# Fitting a nanobody to a pyrroline-5-carboxylate reductase-like protein

How can a binder cover oily side chains while satisfying the charges and backbone groups among them? That is the problem posed by this patch of strands and helices on a pyrroline-5-carboxylate reductase-like protein from Thermoprotei. All structures and binding changes here are computed, reflecting how a structure prediction model rates each variant's interface, and none is measured.

Target: MKIMEDLTIGILGAGKIGSAIVRAIRLKYPSIHVIATARKDETLRNVKDLEVETTKDNNYAVNKSDVIILSVKPQHFPTVLRQVGIESWRDKVVISIMAGVKLSTLSTLLNNAEVYRAMPNINAIVYKSTTTIAENNGKSRELVENIFKTLGNVYWLPEEYLDIWTALVR

Starting nanobody: QVQLQESGGGLVQPGGSLRLSCAASGSTVSGNTVGWYRQAPGKQREPVAISLTDGLTAYAEPVKGRFTISRDNAQNKVYLQMNSLKPEDTAVYYCWLKVNRRPGFSWGQGTQVTVSS

Predicted starting complex, target first:
Amino acid sequence: MKIMEDLTIGILGAGKIGSAIVRAIRLKYPSIHVIATARKDETLRNVKDLEVETTKDNNYAVNKSDVIILSVKPQHFPTVLRQVGIESWRDKVVISIMAGVKLSTLSTLLNNAEVYRAMPNINAIVYKSTTTIAENNGKSRELVENIFKTLGNVYWLPEEYLDIWTALVR
Amino acid sequence: QVQLQESGGGLVQPGGSLRLSCAASGSTVSGNTVGWYRQAPGKQREPVAISLTDGLTAYAEPVKGRFTISRDNAQNKVYLQMNSLKPEDTAVYYCWLKVNRRPGFSWGQGTQVTVSS
Repeated sequence: MKIMEDLTIGILGAGKIGSAIVRAIRLKYPSIHVIATARKDETLRNVKDLEVETTKDNNYAVNKSDVIILSVKPQHFPTVLRQVGIESWRDKVVISIMAGVKLSTLSTLLNNAEVYRAMPNINAIVYKSTTTIAENNGKSRELVENIFKTLGNVYWLPEEYLDIWTALVR
Repeated sequence: QVQLQESGGGLVQPGGSLRLSCAASGSTVSGNTVGWYRQAPGKQREPVAISLTDGLTAYAEPVKGRFTISRDNAQNKVYLQMNSLKPEDTAVYYCWLKVNRRPGFSWGQGTQVTVSS
């Protein structure tokens, strides 16, 4: 595993949550190379001020990245799968923030990727969000934790706790 | 070794209340994430409530507003106050504790809650 400062992180989907993650990463780790994707140029403007590489080409972003954050809506995931060559996922760290897409589904569809599920809450934009991450057997736990600690607190939970909650409450 | 012992279950009429208790040993409640899940016969286990170390709590939708998770750090215990009980709340209730440095969690033997006329 490369050290944090040597990484390239691809964020597929630079919408509201995806761009908040890009901003948090750029603030904490300015040396990390970030590639952000979106379907529309106007969505990519969300990250133009952050000195990140932008593209509409998901396959390019996956091939160039060490870590991929899947930040598309779940109904768009099949399109991403058609756009990215199956061998492009091999040996990547893939972190899904898509609601309802289980670790078992990700493992099956993402050809030998090391998969994680994380659910940042609705306050990711204000840098004090709480991110819940599904327990798994992955070897990149510290890396994944460090990425989401840029947004706020991180808690590793059994996977069944990620989708059932309507909201965390103070 | 972390050990968890639930108590406080029993038979109660619909609309009634119970308070479940979970005594922890081998680790502290105050330093760890804790929660409750339940399992009815022939069903998959389901989350009930969670309490994070920073004061956040969350509840599964069927119990929200009726159940409250709390801690007693001095006695090293976790509680689940269950109000307005319904027949569908009938299950074995388990407390659990997330042990740092390892995947997974520790859990107790469970306590039976039966809501019936």

Numbering runs sequentially along each chain, without an antibody scheme. Residues cited from 130 upward are the target's, and all lower ones are the nanobody's. Each step modifies the baseline, the best design so far.

## Step 1: Thr33Val, Asp54Leu and Trp96Tyr

Together, these replacements are predicted to weaken binding. In the baseline, Thr33 in CDR1 grazes Tyr155 and Leu157, Asp54 in CDR2 hydrogen-bonds to Tyr155, and Trp96 in CDR3 lies against Pro158 and bonds to Tyr161. Leucine cannot make aspartate's side-chain bond, but the variant has no reliable pose from which to assign blame. The baseline stays.

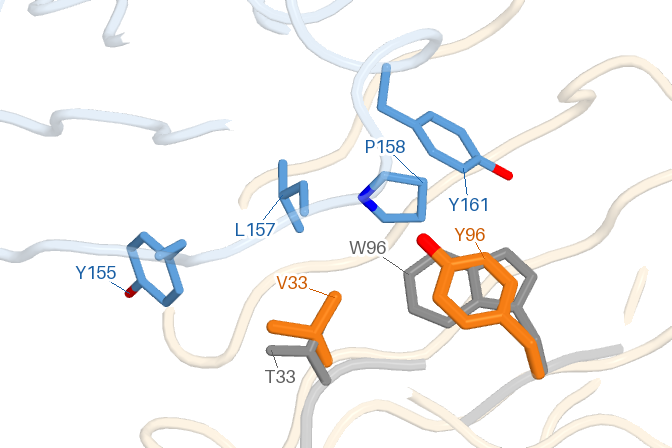
Trp96Tyr and Thr33Val near Tyr155, Leu157, Pro158 and Tyr161, with old side chains gray, new ones orange and target residues blue. Dashes in these pictures mark polar contacts in a single prediction; the discussion ignores those that don't recur across predictions.

## Step 2: Asp54Asn

The modelled interaction gets weaker, and the replacement is dropped. Asparagine keeps aspartate's shape but removes the charge beside Tyr155. The charged group may matter in this version of the loop, though the pose is too uncertain to confirm it.

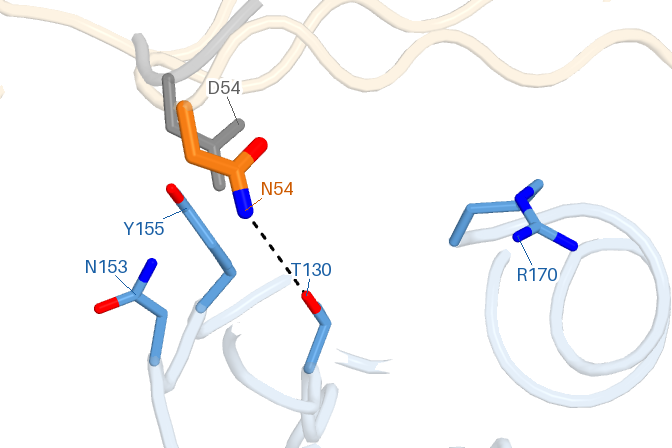
Asp54Asn with Thr130, Asn153, Tyr155 and Arg170.

## Step 3: Thr33Ile

Predicted binding is improved, and Ile33 joins the baseline. Where threonine only brushed Tyr155 and Leu157, the larger, nonpolar isoleucine rests against both, probably filling a hydrophobic gap. In CDR3, Lys98 also gains a hydrogen bond to the Trp156 backbone and escapes the like charge of Arg141.

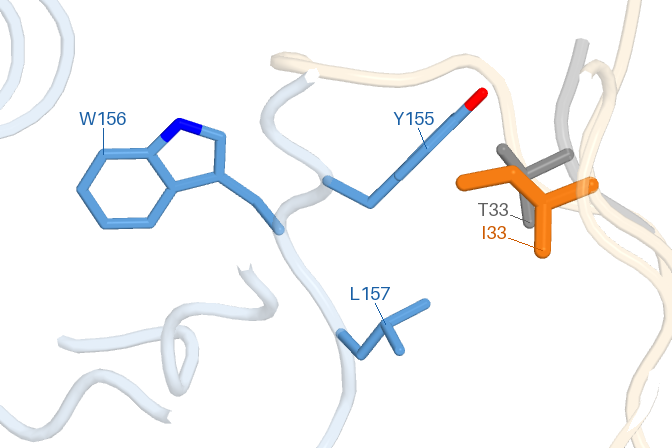
Thr33Ile with Tyr155, Trp156 and Leu157.

## Step 4: Thr53Pro and Gly55Asp

This CDR2 pair is predicted to strengthen binding and is carried forward. Position 53 trades a hydrogen bond to Tyr155 for nonpolar contact with it, while Asp55 only skims Val169 and Arg170. Asp54 loses a backbone bond to Tyr155. Proline may stiffen the loop usefully, but neither replacement is tested alone.

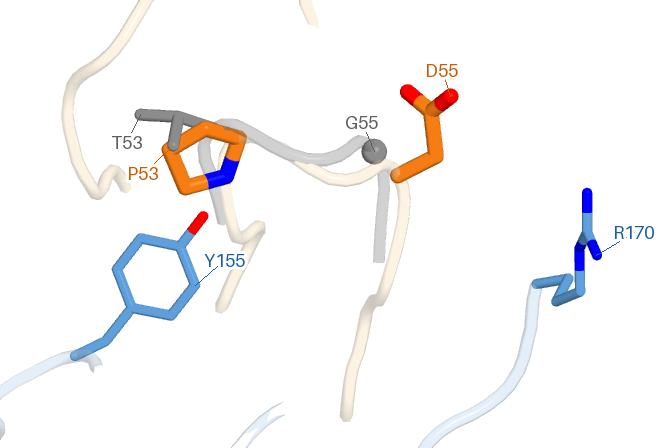
Thr53Pro and Gly55Asp with Tyr155 and Arg170.

## Step 5: Asp54Asn, Asp55Tyr and Asn100Gln

Predicted binding is sharply reduced, so all three are discarded. Position 54 loses the hydrogen bond it now makes to Thr130, and Tyr55 finds no lasting partner. In CDR3, Asn100 bonded to the backbone of Val154 and Trp156; glutamine, one carbon longer, does not. Lys98 loses its Trp156 bond too, suggesting a loosened hold on this strand.

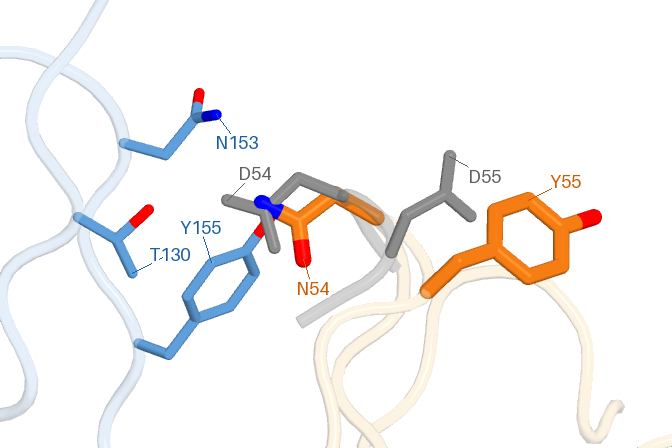
Asp54Asn and Asp55Tyr with Thr130, Asn153 and Tyr155.

## Step 6: Tyr59Asn and Arg101Ser

Predicted binding is essentially unchanged, and the baseline stands. Position 59 in CDR2 stays at the fringe, near Ile164. In CDR3, Ser101 gives up arginine's salt bridge to Glu145 but avoids repulsion from Lys149. Asn100 gains a backbone bond with Arg141, while Lys98 again nears that positive charge. These effects may cancel.

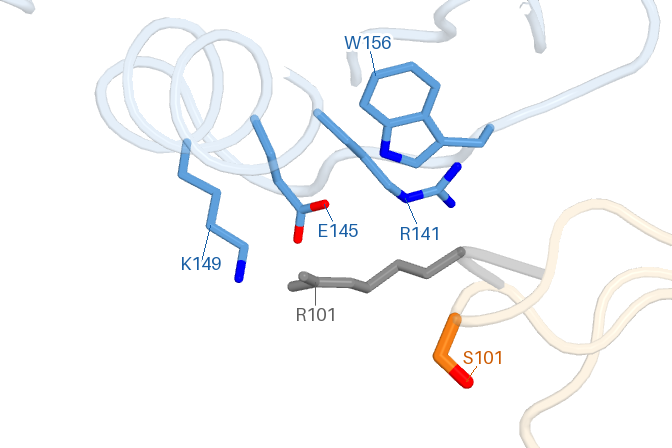
Arg101Ser with Arg141, Glu145, Lys149 and Trp156.

## Step 7: Ala58Gly

The modelled interaction is about as strong as before, so Ala58 remains. Its methyl group in CDR2 sits against Ile164, Trp165 and Leu168, whereas glycine makes only faint contact there. Leu56 gains contact with Val169, perhaps compensating.

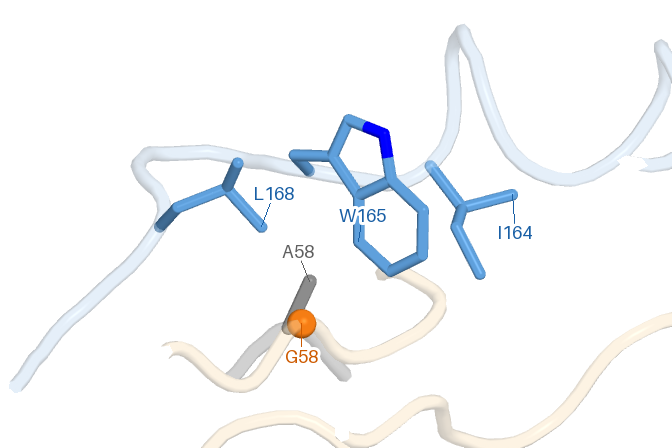
Ala58Gly with Ile164, Trp165 and Leu168.

## Step 8: Asp54Ser, Ala58Ile and Arg101Gly

This variant is expected to be a much weaker binder and is set aside. It alters the Thr130 bonding partner, enlarges the residue facing Trp165 and Leu168, and removes the Glu145 salt bridge. Crowding at 58 is plausible, but without a dependable pose the cause is unresolved.

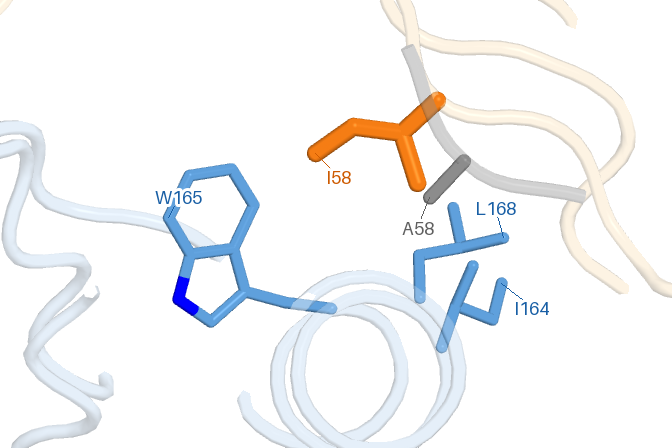
Ala58Ile with Ile164, Trp165 and Leu168.

## Step 9: Asp55His and Lys98Arg

The modelled interaction gets much weaker, leaving the baseline in place. His55 is as peripheral as aspartate was. Arg98 keeps lysine's salt bridge to Glu135 and bond to Trp156, but brings its charge near Arg141. Asn100 loses its own Trp156 bond, so the bulkier arginine may disturb the loop.

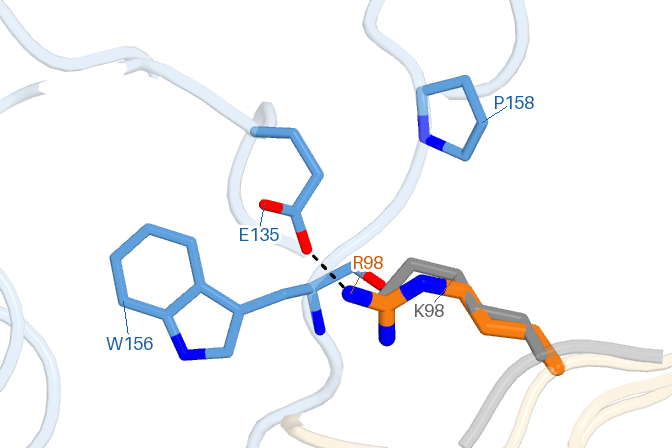
Lys98Arg with Glu135, Trp156 and Pro158.

## Step 10: Asp55Gly, Arg101Ser and Phe105Leu

Predicted binding is improved, and all three enter the baseline. Position 55 returns to glycine, losing only glancing contacts. Ser101 repeats the exchanges of step 6, and Leu105 in CDR3 meets Pro158 as phenylalanine did. Since Ser101 brought no net gain in that earlier pairing, the other replacements may contribute, but the contacts do not show how.

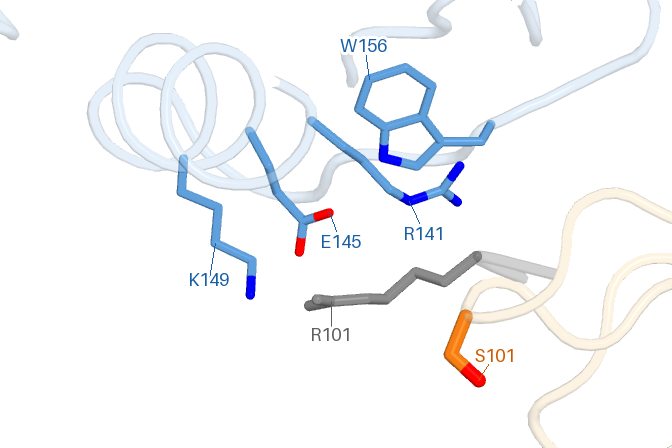
Arg101Ser with Arg141, Glu145, Lys149 and Trp156.

## Step 11: Asp54Asn, Tyr59Phe and Trp96Ile

The combination is expected to be a stronger binder and becomes the baseline. Asn54 keeps the Thr130 bond and adds a backbone bond with Tyr155, while Phe59 remains marginal. Ile96 surrenders tryptophan's bond and close contact with Tyr161, but framework Ala49 gains a backbone bond with that tyrosine, and Lys98 reaches Leu157. The smaller side chain may let the surfaces settle differently. Asn54 featured in predicted losses in steps 2 and 5, so its effect probably depends on its surroundings.

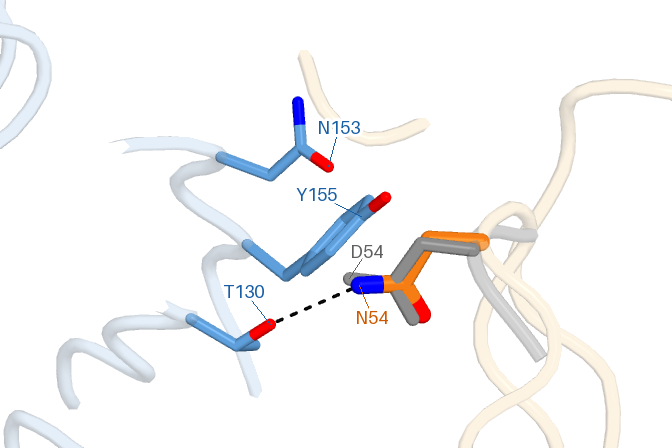
Asp54Asn with Thr130, Asn153 and Tyr155.

## Step 12: Phe59Leu

Predicted binding hardly moves, and Phe59 stays. Both side chains merely brush Ile164, consistent with a tolerant edge position. Asn54 loses its backbone bond with Tyr155 at no evident cost.

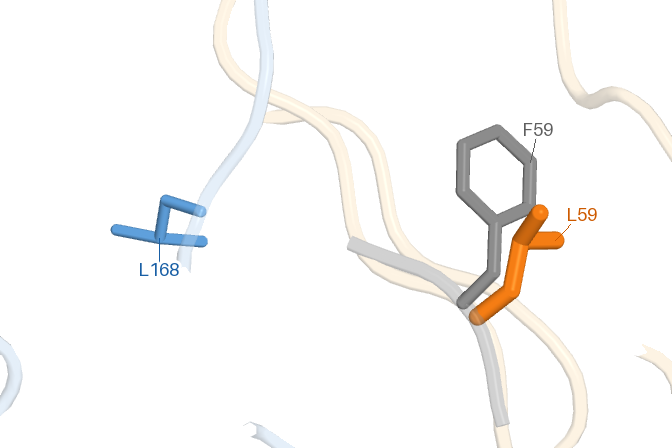
Phe59Leu with Leu168.

## Step 13: Leu52Ile and Asn100Phe

These replacements are predicted to weaken binding greatly and are not kept. Ile52 in CDR2 preserves leucine's contacts with Tyr155 and Trp165. Phe100 still touches Tyr155, but the bonds to Arg141, Val154 and Trp156 disappear, as do the backbone bonds from Ala49 and Asn54. As in step 5, losing asparagine's short amide is a likely contributor.

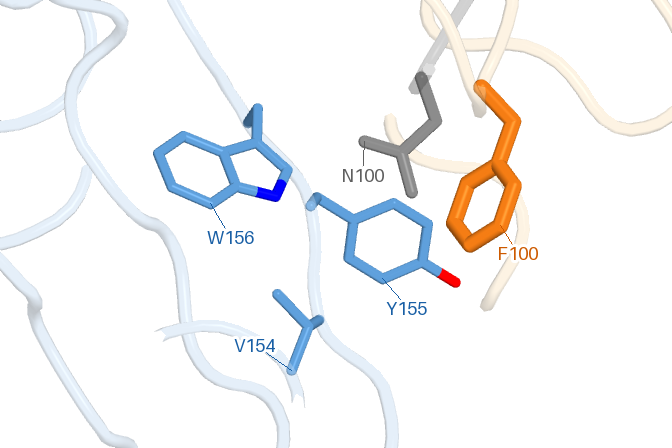
Asn100Phe with Val154, Tyr155 and Trp156.

## Step 14: Ile33Trp, Leu56Ser and Lys98Val

Predicted binding falls steeply, and the baseline holds. Tryptophan may be too large beside Tyr155 and Leu157, serine offers little to replace leucine's contact with Thr130 and Trp165, and valine cannot form the Glu135 salt bridge. No trustworthy pose emerges to separate these possibilities.

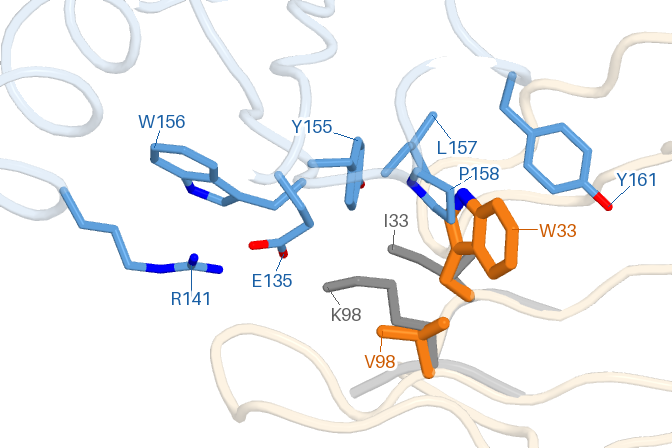
Lys98Val and Ile33Trp, laid onto the earlier design's pose, with Glu135, Arg141, Tyr155, Trp156 and Leu157.

## Step 15: Asn54Tyr and Pro103Gln

The modelled interaction becomes far weaker, so neither is retained. Tyr54 loses asparagine's bonds with Thr130 and Tyr155, suggesting that a large ring fits poorly here. In CDR3, Gln103 contacts Glu135 more closely than proline did and bonds to the Asn136 backbone, apparently too little to compensate.

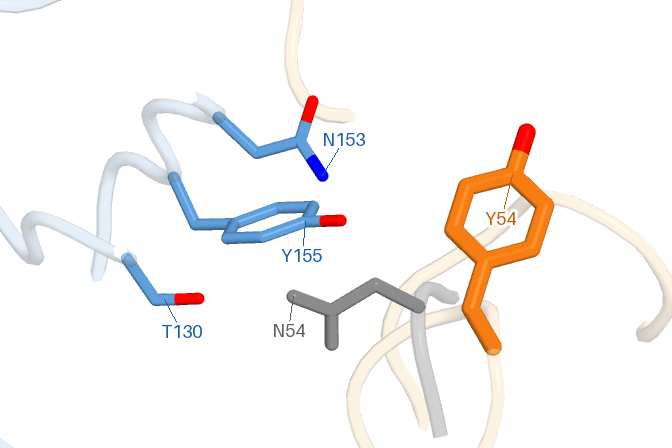
Asn54Tyr with Thr130, Asn153 and Tyr155.

## The resulting design

The best design comes from step 11 and carries Thr33Ile, Thr53Pro, Asp54Asn, Tyr59Phe, Trp96Ile, Arg101Ser and Phe105Leu. It has a confidently modelled interface and is predicted to bind much more strongly than the starting nanobody.

Final nanobody: QVQLQESGGGLVQPGGSLRLSCAASGSTVSGNIVGWYRQAPGKQREPVAISLPNGLTAFAEPVKGRFTISRDNAQNKVYLQMNSLKPEDTAVYYCILKVNSRPGLSWGQGTQVTVSS

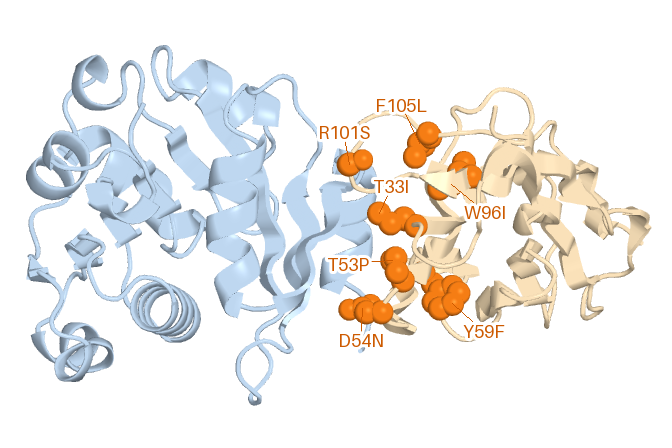
The final complex, with the target pale blue, the nanobody pale orange and side chains that differ from the start as orange spheres.

## What this target wants

The predictions favor medium-sized nonpolar side chains around Tyr155 and Leu157. Ile33 is the only improvement shown in isolation, and Ile50, Leu52 and Pro53 complete that cover. Leu56 meets Trp165, a small residue at 58 faces Leu168, and Leu105 meets Pro158. Framework Trp36, Tyr37, Pro47 and Ala49 engage the helix around Glu160 and Tyr161.

Among polar groups, the models favor Asn100 against the Val154 and Trp156 backbone, Lys98 paired with Glu135, and a compact hydrogen-bonding residue at 54, either aspartate or asparagine depending on context. Position 59 appears tolerant, and neither Trp96 nor Arg101 is indispensable.

Larger side chains at 54, 58, 98 and 100, and tryptophan at 33, appear only in variants predicted to bind more weakly. They are best avoided, although each was tried alongside other replacements.